# Reading a minibinder interface on UPF0235 protein GX536_01095

The target, UPF0235 protein GX536_01095 from an Actinomycetes bacterium: MYKGAPAVGVRVSPGAKQSRVQGTIGGKLKVRVAAPPEAGRANAAVLSLMAAQLGLHVSSLDIVAGSSSRDKVIAFRGIDTAGLRMRLAEVVKEAGSSG

The starting design, a 94-residue minibinder: DNRRIRRFFERLLRRGIISQLDYEDLLSMANTAANYIRELRRKYRDDPEMMRRVRQQFREHRRNLREELQEENIPPELVQEFLRIFDAEALRDQ

In silico complex, binder last:
């Protein structure tokens, strides 16, 4: 999607108690991060959360749009579109099942 | 500790308007923002240029919290009550 790497829209809420994927909103992945609201800190927390959730190294992820916005686009190197879609579906399902 | 913020979200939890998980997150997000704005105001109180930026930060965080509560389908009347409480806590001098 972004320069041949698949990408995902993410809506970010900083300052939560724990970093977690919450579900989807408006076709974007909704996430909460346990980082203070300062710019840069929330971005790092989002990348770390997504890398951990998808089993990827954080260096394979880039924020390619919305660096200073709640609405960000993250590109994922080292995984194809089908693989990313499958892993994201599992992450969203786990977030919605509470358990 | 921001007592009025905590009591507000405790009331929403007790009334079944939000889940326990959302209570924990929303309270943390509101406390974090209020504490941050108070710290910035304390630090830059005598610097007019920086205080303009602090007021921008306050508006941004306030808007983000309003949006978060709306996304949880919290009734508009309660969202407005929250914003009054948040303003009081974030803008207090202690």
């Amino acid at each position: 999607m972004y320069k041949g790497a698949p990408a995902v829209g993410v809506r970010v809420s900083p300052g939560a108690k724990q970093s977690r994927v919450q579900g989807t909103i408006g076709g974007k992945l909704k996430v909460r991060v346990a980082a203070p609201p300062e710019a840069g800190r929330a971005n790092a927390a989002v990348l770390s959360l997504m890398a951990a959730q998808l089993g990827l190294h954080v260096s394979s992820l880039d924020i390619v749009a919305g660096s200073s916005s709640r609405d960000k686009v993250i590109a994922f190197r080292g995984i194809d579109t089908a693989g990313l879609r499958m892993r994201l579906a599992e992450v969203v399902k786990e977030a919605g099942s509470s358990g | 500790d921001n007592r009025r913020i905590r009591r507000f979200f405790e009331r929403l939890l007790r009334r079944g308007i939000i889940s326990q998980l959302d209570y924990e997150d929303l309270l943390s997000m509101a406390n974090t923002a209020a504490n941050y704005i108070r710290e910035l105001r304390r630090k830059y109180r005598d610097d007019p240029e920086m205080m303009r930026r602090v007021r921008q930060q306050f508006r941004e965080h306030r808007r983000n919290l309003r949006e978060e509560l709306q996304e949880e389908n919290i009734p508009p009347e309660l969202v407005q009550e929250f914003l009054r409480i948040f303003d009081a806590e974030a803008l207090r001098d202690q």

The site is rich in positive charge. The target's strands present Arg11, Arg20, Lys30 and Arg32, while its loops contribute Gly15 through Lys17, Pro37 and Arg70. The binder meets this surface with helices 2 and 3. Below, target residues are labelled as such, and all others belong to the binder.

All structures and binding outcomes here are computed, and none has been measured. Each variant is compared with its parent sequence, the best design so far.

## 1. Met29Leu, Tyr36His and His61Tyr

In helix 2, Met29 lies against target Gly15, Ala16 and Arg32, and Tyr36 grazes target Pro37 and Glu38. His61, in helix 3, also meets that proline. In the modelled complex, this variant binds far less favorably than the parent sequence. No reliable placement emerges, so the cause cannot be traced to one mutation.

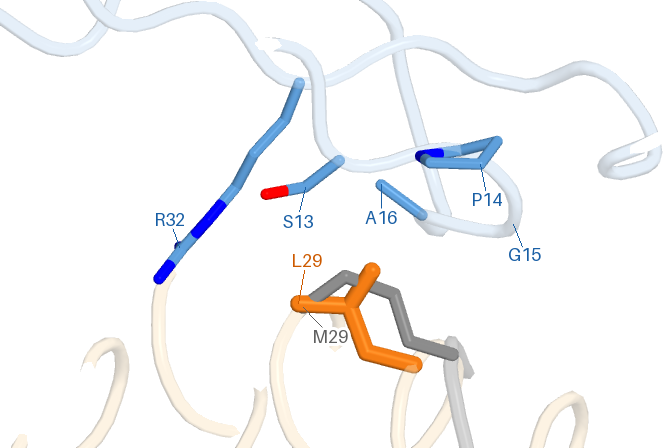
Met29Leu, with the old side chain gray, the new one orange, and target residues including Gly15, Ala16 and Arg32 blue. Each close-up shows one of several predicted models, with close polar atoms joined by dashes; some don't hold up in repeat predictions, and the text doesn't count them.

## 2. His61Tyr, Glu68Leu and Glu71Trp

Along helix 3, His61 touches target Pro37, Glu68 forms salt bridges with target Lys30, Arg32 and Arg70, and Glu71 pairs with target Arg11 and Lys30. The prediction is a large affinity loss. The binder finds no dependable position, plausibly because two acids facing a basic surface are gone.

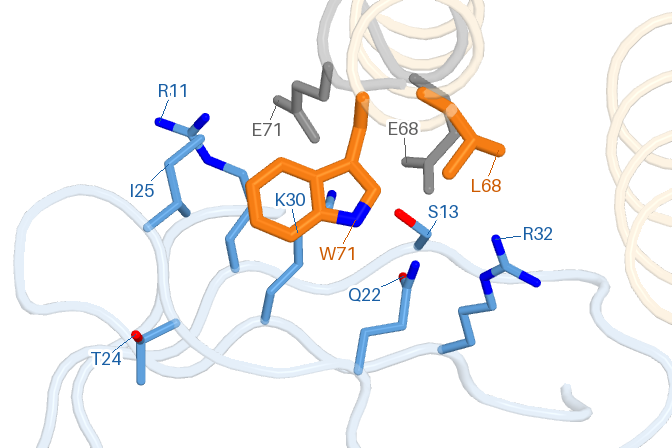
Glu71Trp and Glu68Leu near target Arg11, Lys30 and Arg32.

## 3. Asn35Asp

Asn35, in helix 2, makes no lasting target contact. Changing it to aspartate is expected to leave binding about the same. The new acid also finds no partner, suggesting that added negative charge needs suitable placement to help.

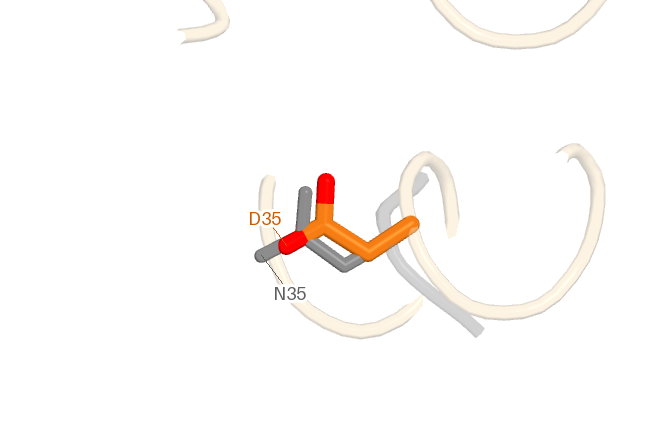
Asn35Asp, with no target residue close enough to draw.

## 4. Glu10Asp, Ala33Thr and Asp93Asn

These positions lie in helix 1, helix 2 and a loop, respectively, and none steadily touches the target. The modelled variant binds more favorably and becomes the parent sequence, carrying all three mutations forward.

Only Thr33 reaches the target, brushing its Pro37. Thr32 gains contact with target Pro36 and Asn64 hydrogen-bonds to target Arg70, although Glu68 and Glu72 give up some polar contacts. Thr33 is the likeliest contributor, but this variant does not isolate it.

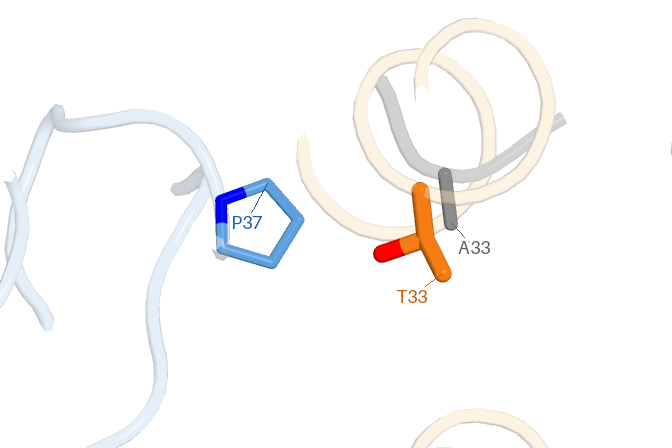
Ala33Thr beside target Pro37.

## 5. Asp25Tyr

Asp25, in helix 2, hydrogen-bonds to the backbone of target Lys17 and forms salt bridges with target Arg20 and Arg32. With tyrosine here, predicted affinity falls sharply. No convincing complex forms, probably because a bulky neutral ring cannot stand in for a compact carboxylate.

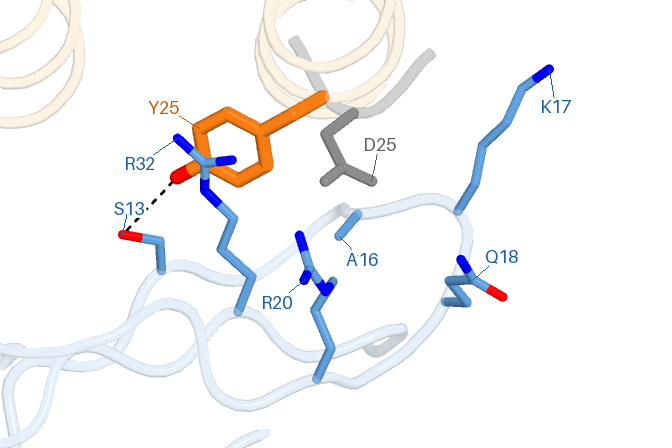
Asp25Tyr among target Lys17, Arg20 and Arg32.

## 6. Asn64Asp

Consider Asn64Asp, which alters a helix 3 residue hydrogen-bonded to target Arg70. Computed binding is essentially unchanged. Asp64 still rests against the arginine, without hydrogen bonds or a salt bridge. Glu68 regains its bridge to that arginine, which may compensate.

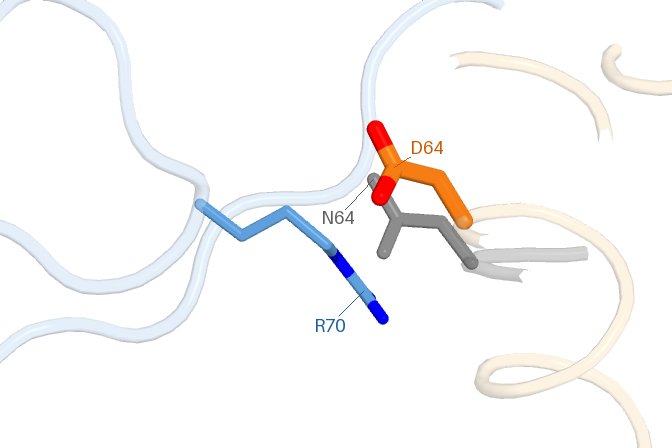
Asn64Asp beside target Arg70.

## 7. Leu21Val, Ser28Asp and Glu68Phe

In helix 2, Leu21 leans on target Arg20 and Ser28 hydrogen-bonds to the backbone of target Gly15. Glu68 engages target Ser13, Lys30 and Arg32. The modelled variant binds far less favorably than the parent sequence. Its placement is uncertain, and losing either polar side chain could be responsible.

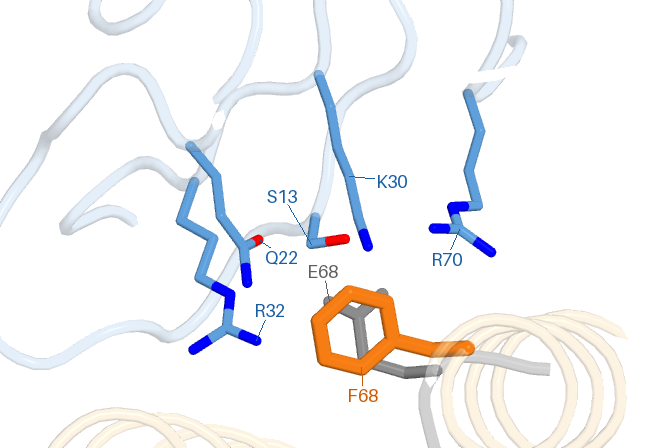
Glu68Phe near target Ser13, Lys30 and Arg32.

## 8. Thr33Ala

This mutation restores alanine where threonine lightly touches target Pro37. Predicted affinity drops, so Thr33 stays. Ala33 makes no steady contact, and neighboring Thr32 and Tyr36 lose packing against the target's loops. The reversal isolates position 33, where a larger side chain seems to help seat helix 2.

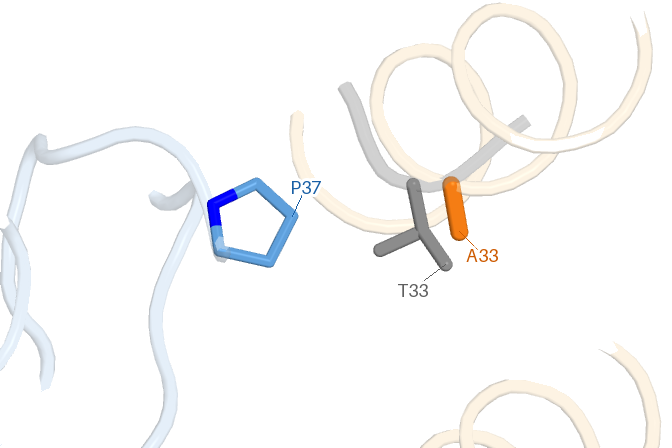
Thr33Ala beside target Pro37.

## 9. Tyr36Phe, Glu71Met and Glu72Leu

Tyr36 now rests on target Pro37 and Glu38. In helix 3, Glu71 pairs with target Arg11 and Lys30, and Glu72 with target Arg32. Together, the mutations are expected to leave binding roughly level.

Phe36 keeps the ring's contacts, Met71 lies against target Ile25 and Lys30, and Leu72 only skims the surface. New packing may offset the lost salt bridges, or those bridges may contribute little.

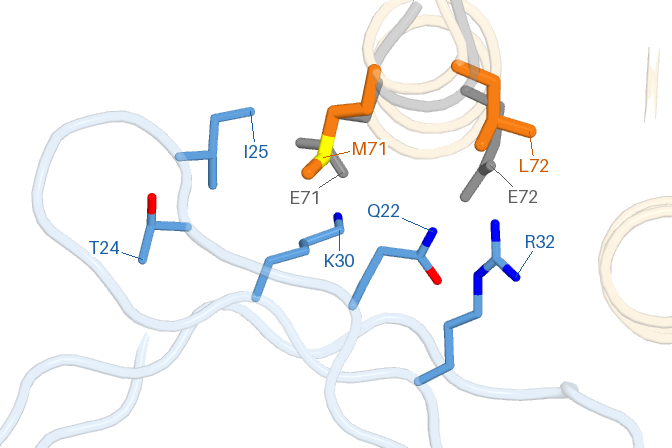
Glu71Met and Glu72Leu near target Ile25, Lys30 and Arg32, with the old binder overlaid on the new pose.

## 10. Thr32Trp, Tyr36Lys and Asn64Phe

Thr32 touches target Gly15 and Pro36, Tyr36 meets target Pro37 and Glu38, and Asn64 bonds to target Arg70. In the model, the variant binds about as favorably as the parent sequence. Trp32 covers both prolines and Phe64 meets target Pro14 and Arg70, but Lys36 disengages and Ser28 loses packing. These effects may cancel.

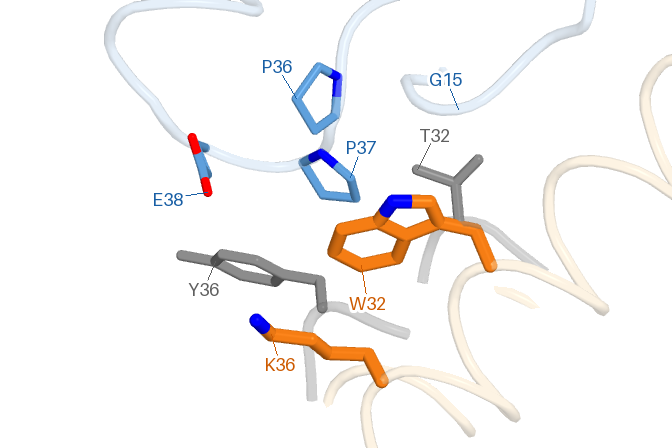
Thr32Trp and Tyr36Lys near target Pro36, Pro37 and Glu38.

## 11. Asp25Glu

This mutation lengthens the acid that engages target Lys17, Arg20 and Arg32. Predicted affinity holds about steady. Glu25 loses the salt bridges but hydrogen-bonds to the backbone of target Lys17 and Gln18. A carboxylate holding this loop may therefore matter more than the particular arginine pairings.

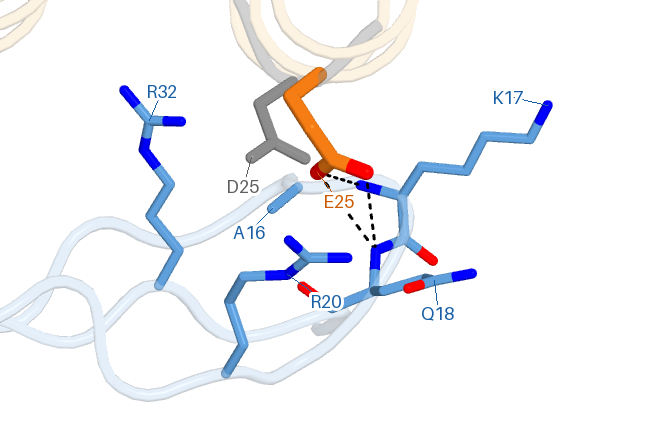
Asp25Glu among target Lys17, Gln18, Arg20 and Arg32.

## 12. Leu21Glu

Consider Leu21Glu, which puts an acid where leucine touches target Arg20. Computed binding stays about the same. Glu21 keeps the contact and adds a salt bridge, whose benefit may be offset by the cost of stripping water from both charges.

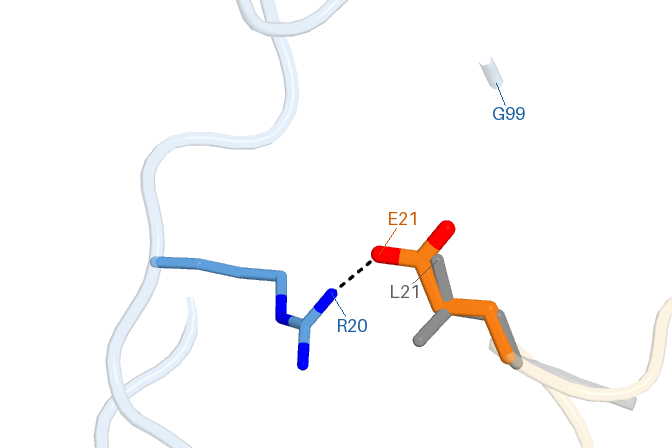
Leu21Glu near target Arg20 and Gly99.

## 13. Thr33Leu

Thr33, at the edge of target Pro37, gives way to a longer, nonpolar side chain. The modelled variant binds more favorably and becomes the parent sequence. Leu33 settles against the proline, and Glu68 adds packing with target Arg32, though Thr32 leaves target Pro36. The progression from alanine through threonine to leucine suggests that covering the nonpolar proline ring pays off.

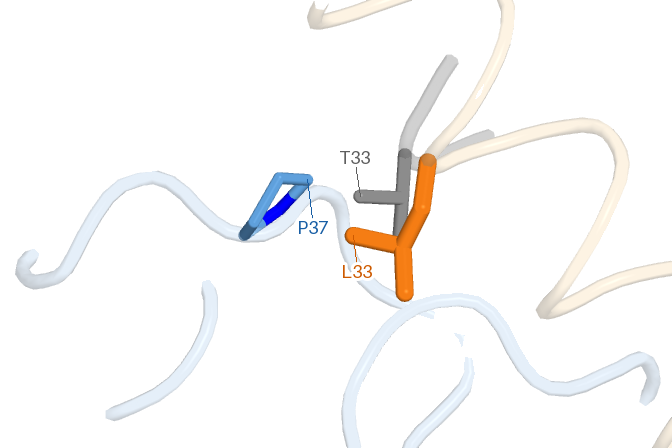
Thr33Leu beside target Pro37.

## 14. Ser28Tyr, Asn64Phe and Glu68Met

Ser28, Asn64 and Glu68 hydrogen-bond to target Gly15, Arg70 and Ser13, respectively, and Glu68 also bridges target Lys30 and Arg32. The predicted affinity loss is large, with no trustworthy arrangement of the complex. Phe64 is tolerated in variant 10, so suspicion falls mainly on the other two mutations.

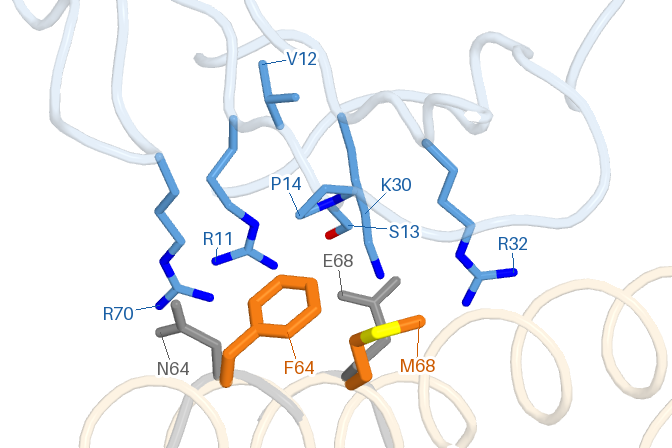
Glu68Met and Asn64Phe near target Ser13, Arg32 and Arg70, overlaid on the parent's pose.

## 15. Asp22Leu, Asp25Thr and Ser28Glu

In helix 2, Asp22 and Asp25 both pair with target Arg20 and Arg32, while Ser28 holds target Gly15. Replacing all three is expected to weaken binding severely. No clear binding mode remains, so an acid at position 28 apparently cannot make up for what is removed.

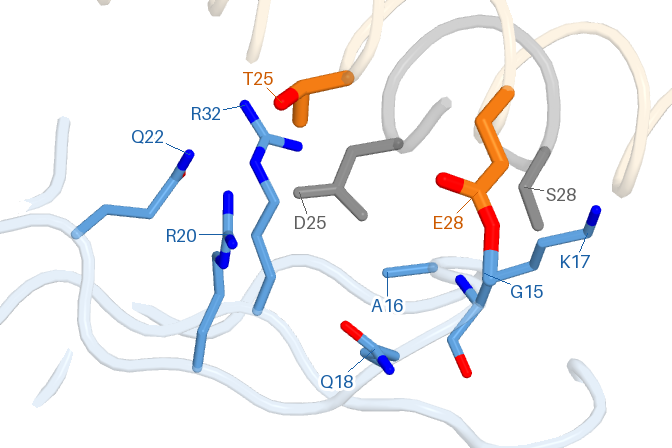
Asp25Thr and Ser28Glu near target Gly15, Lys17, Arg20 and Arg32.

## 16. Asp25His

Histidine replaces the aspartate linking target Lys17, Arg20 and Arg32. The modelled variant binds far less favorably and cannot be placed reliably. Like tyrosine, histidine brings a ring without negative charge, so both shape and charge may explain the contrast with glutamate.

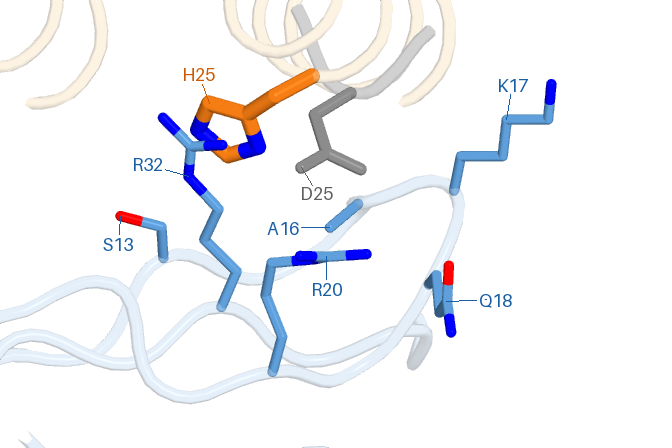
Asp25His among target Lys17, Arg20 and Arg32.

## 17. Ser28Asp

Ser28 nestles against target Ala16 and Lys17 while bonding to the backbone of target Gly15. Aspartate here brings a large predicted affinity loss. No credible complex is available to inspect, but a larger, charged group probably fits poorly against this backbone. This mutation alone could account for variant 7.

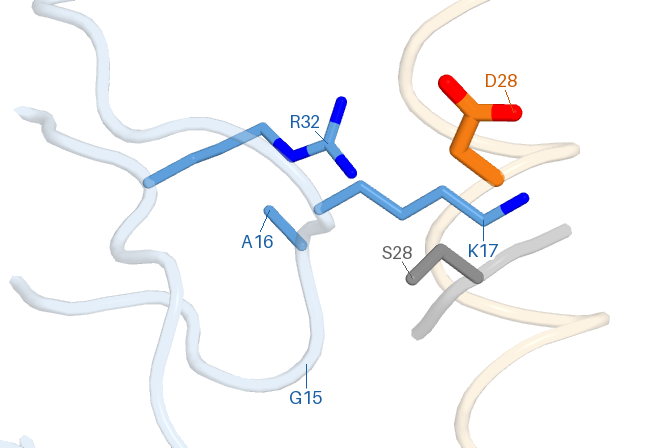
Ser28Asp beside target Gly15, Ala16 and Lys17.

## 18. Leu21Asp, Ser28Phe and Tyr36Val

Leu21 touches target Arg20, Ser28 sits against target Gly15 through Lys17, and Tyr36 covers target Pro37 and Glu38. These mutations greatly worsen computed binding.

Asp21 hardly reaches its arginine, and Val36 loses contact. Phe28 still touches the loop but lacks serine's hydrogen bond, and Asp25 loses its own bond to target Lys17. The ring may push the loop away, although its effect is not isolated.

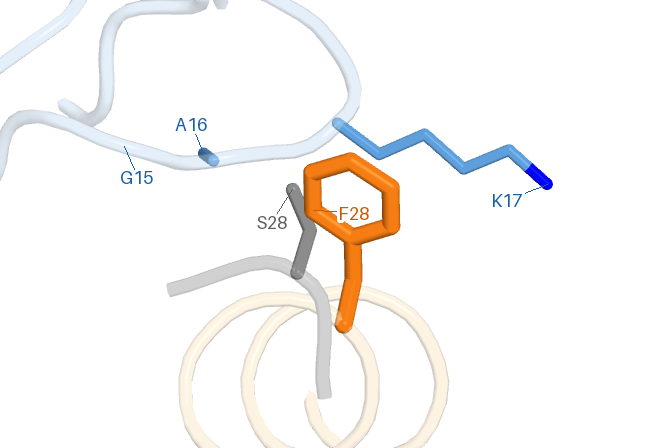
Ser28Phe beside target Gly15, Ala16 and Lys17.

## What the target asks of a binder

The best design overall is variant 13: DNRRIRRFFDRLLRRGIISQLDYEDLLSMANTLANYIRELRRKYRDDPEMMRRVRQQFREHRRNLREELQEENIPPELVQEFLRIFDAEALRNQ

It carries Glu10Asp, Ala33Leu and Asp93Asn relative to the start. It is predicted to bind far better than that design, with a confidently modelled interface.

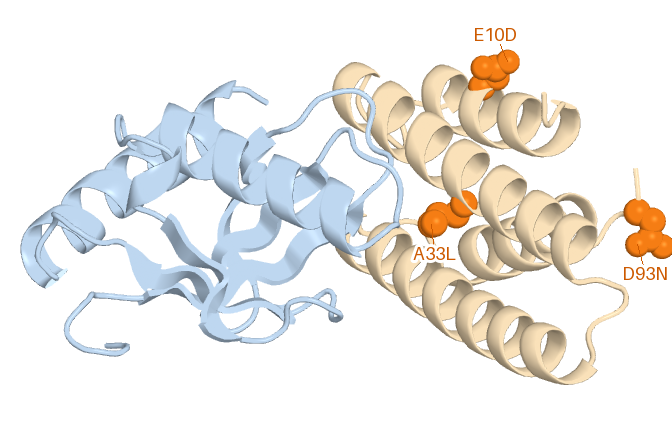
The final complex, with the target pale blue, the binder pale orange, and side chains that differ from the start as orange spheres.

The predictions favor an acidic helical face that also fits closely against the target's Gly15 to Lys17 loop. That means aspartate or glutamate at position 25, a small serine at 28, and leucine at 33 to cover target Pro37. Asp22, Met29 and Glu68, all contacting target Arg32, look worth keeping, although each is changed only alongside other mutations.

Positions 21, 32, 36, 64, 71 and 72 accept some substitutions without predicted gain, and an extra salt bridge is no guarantee of improvement. The models argue against rings at position 25, acids and probably bulky groups at 28, and, less certainly, hydrophobic replacements for Glu68.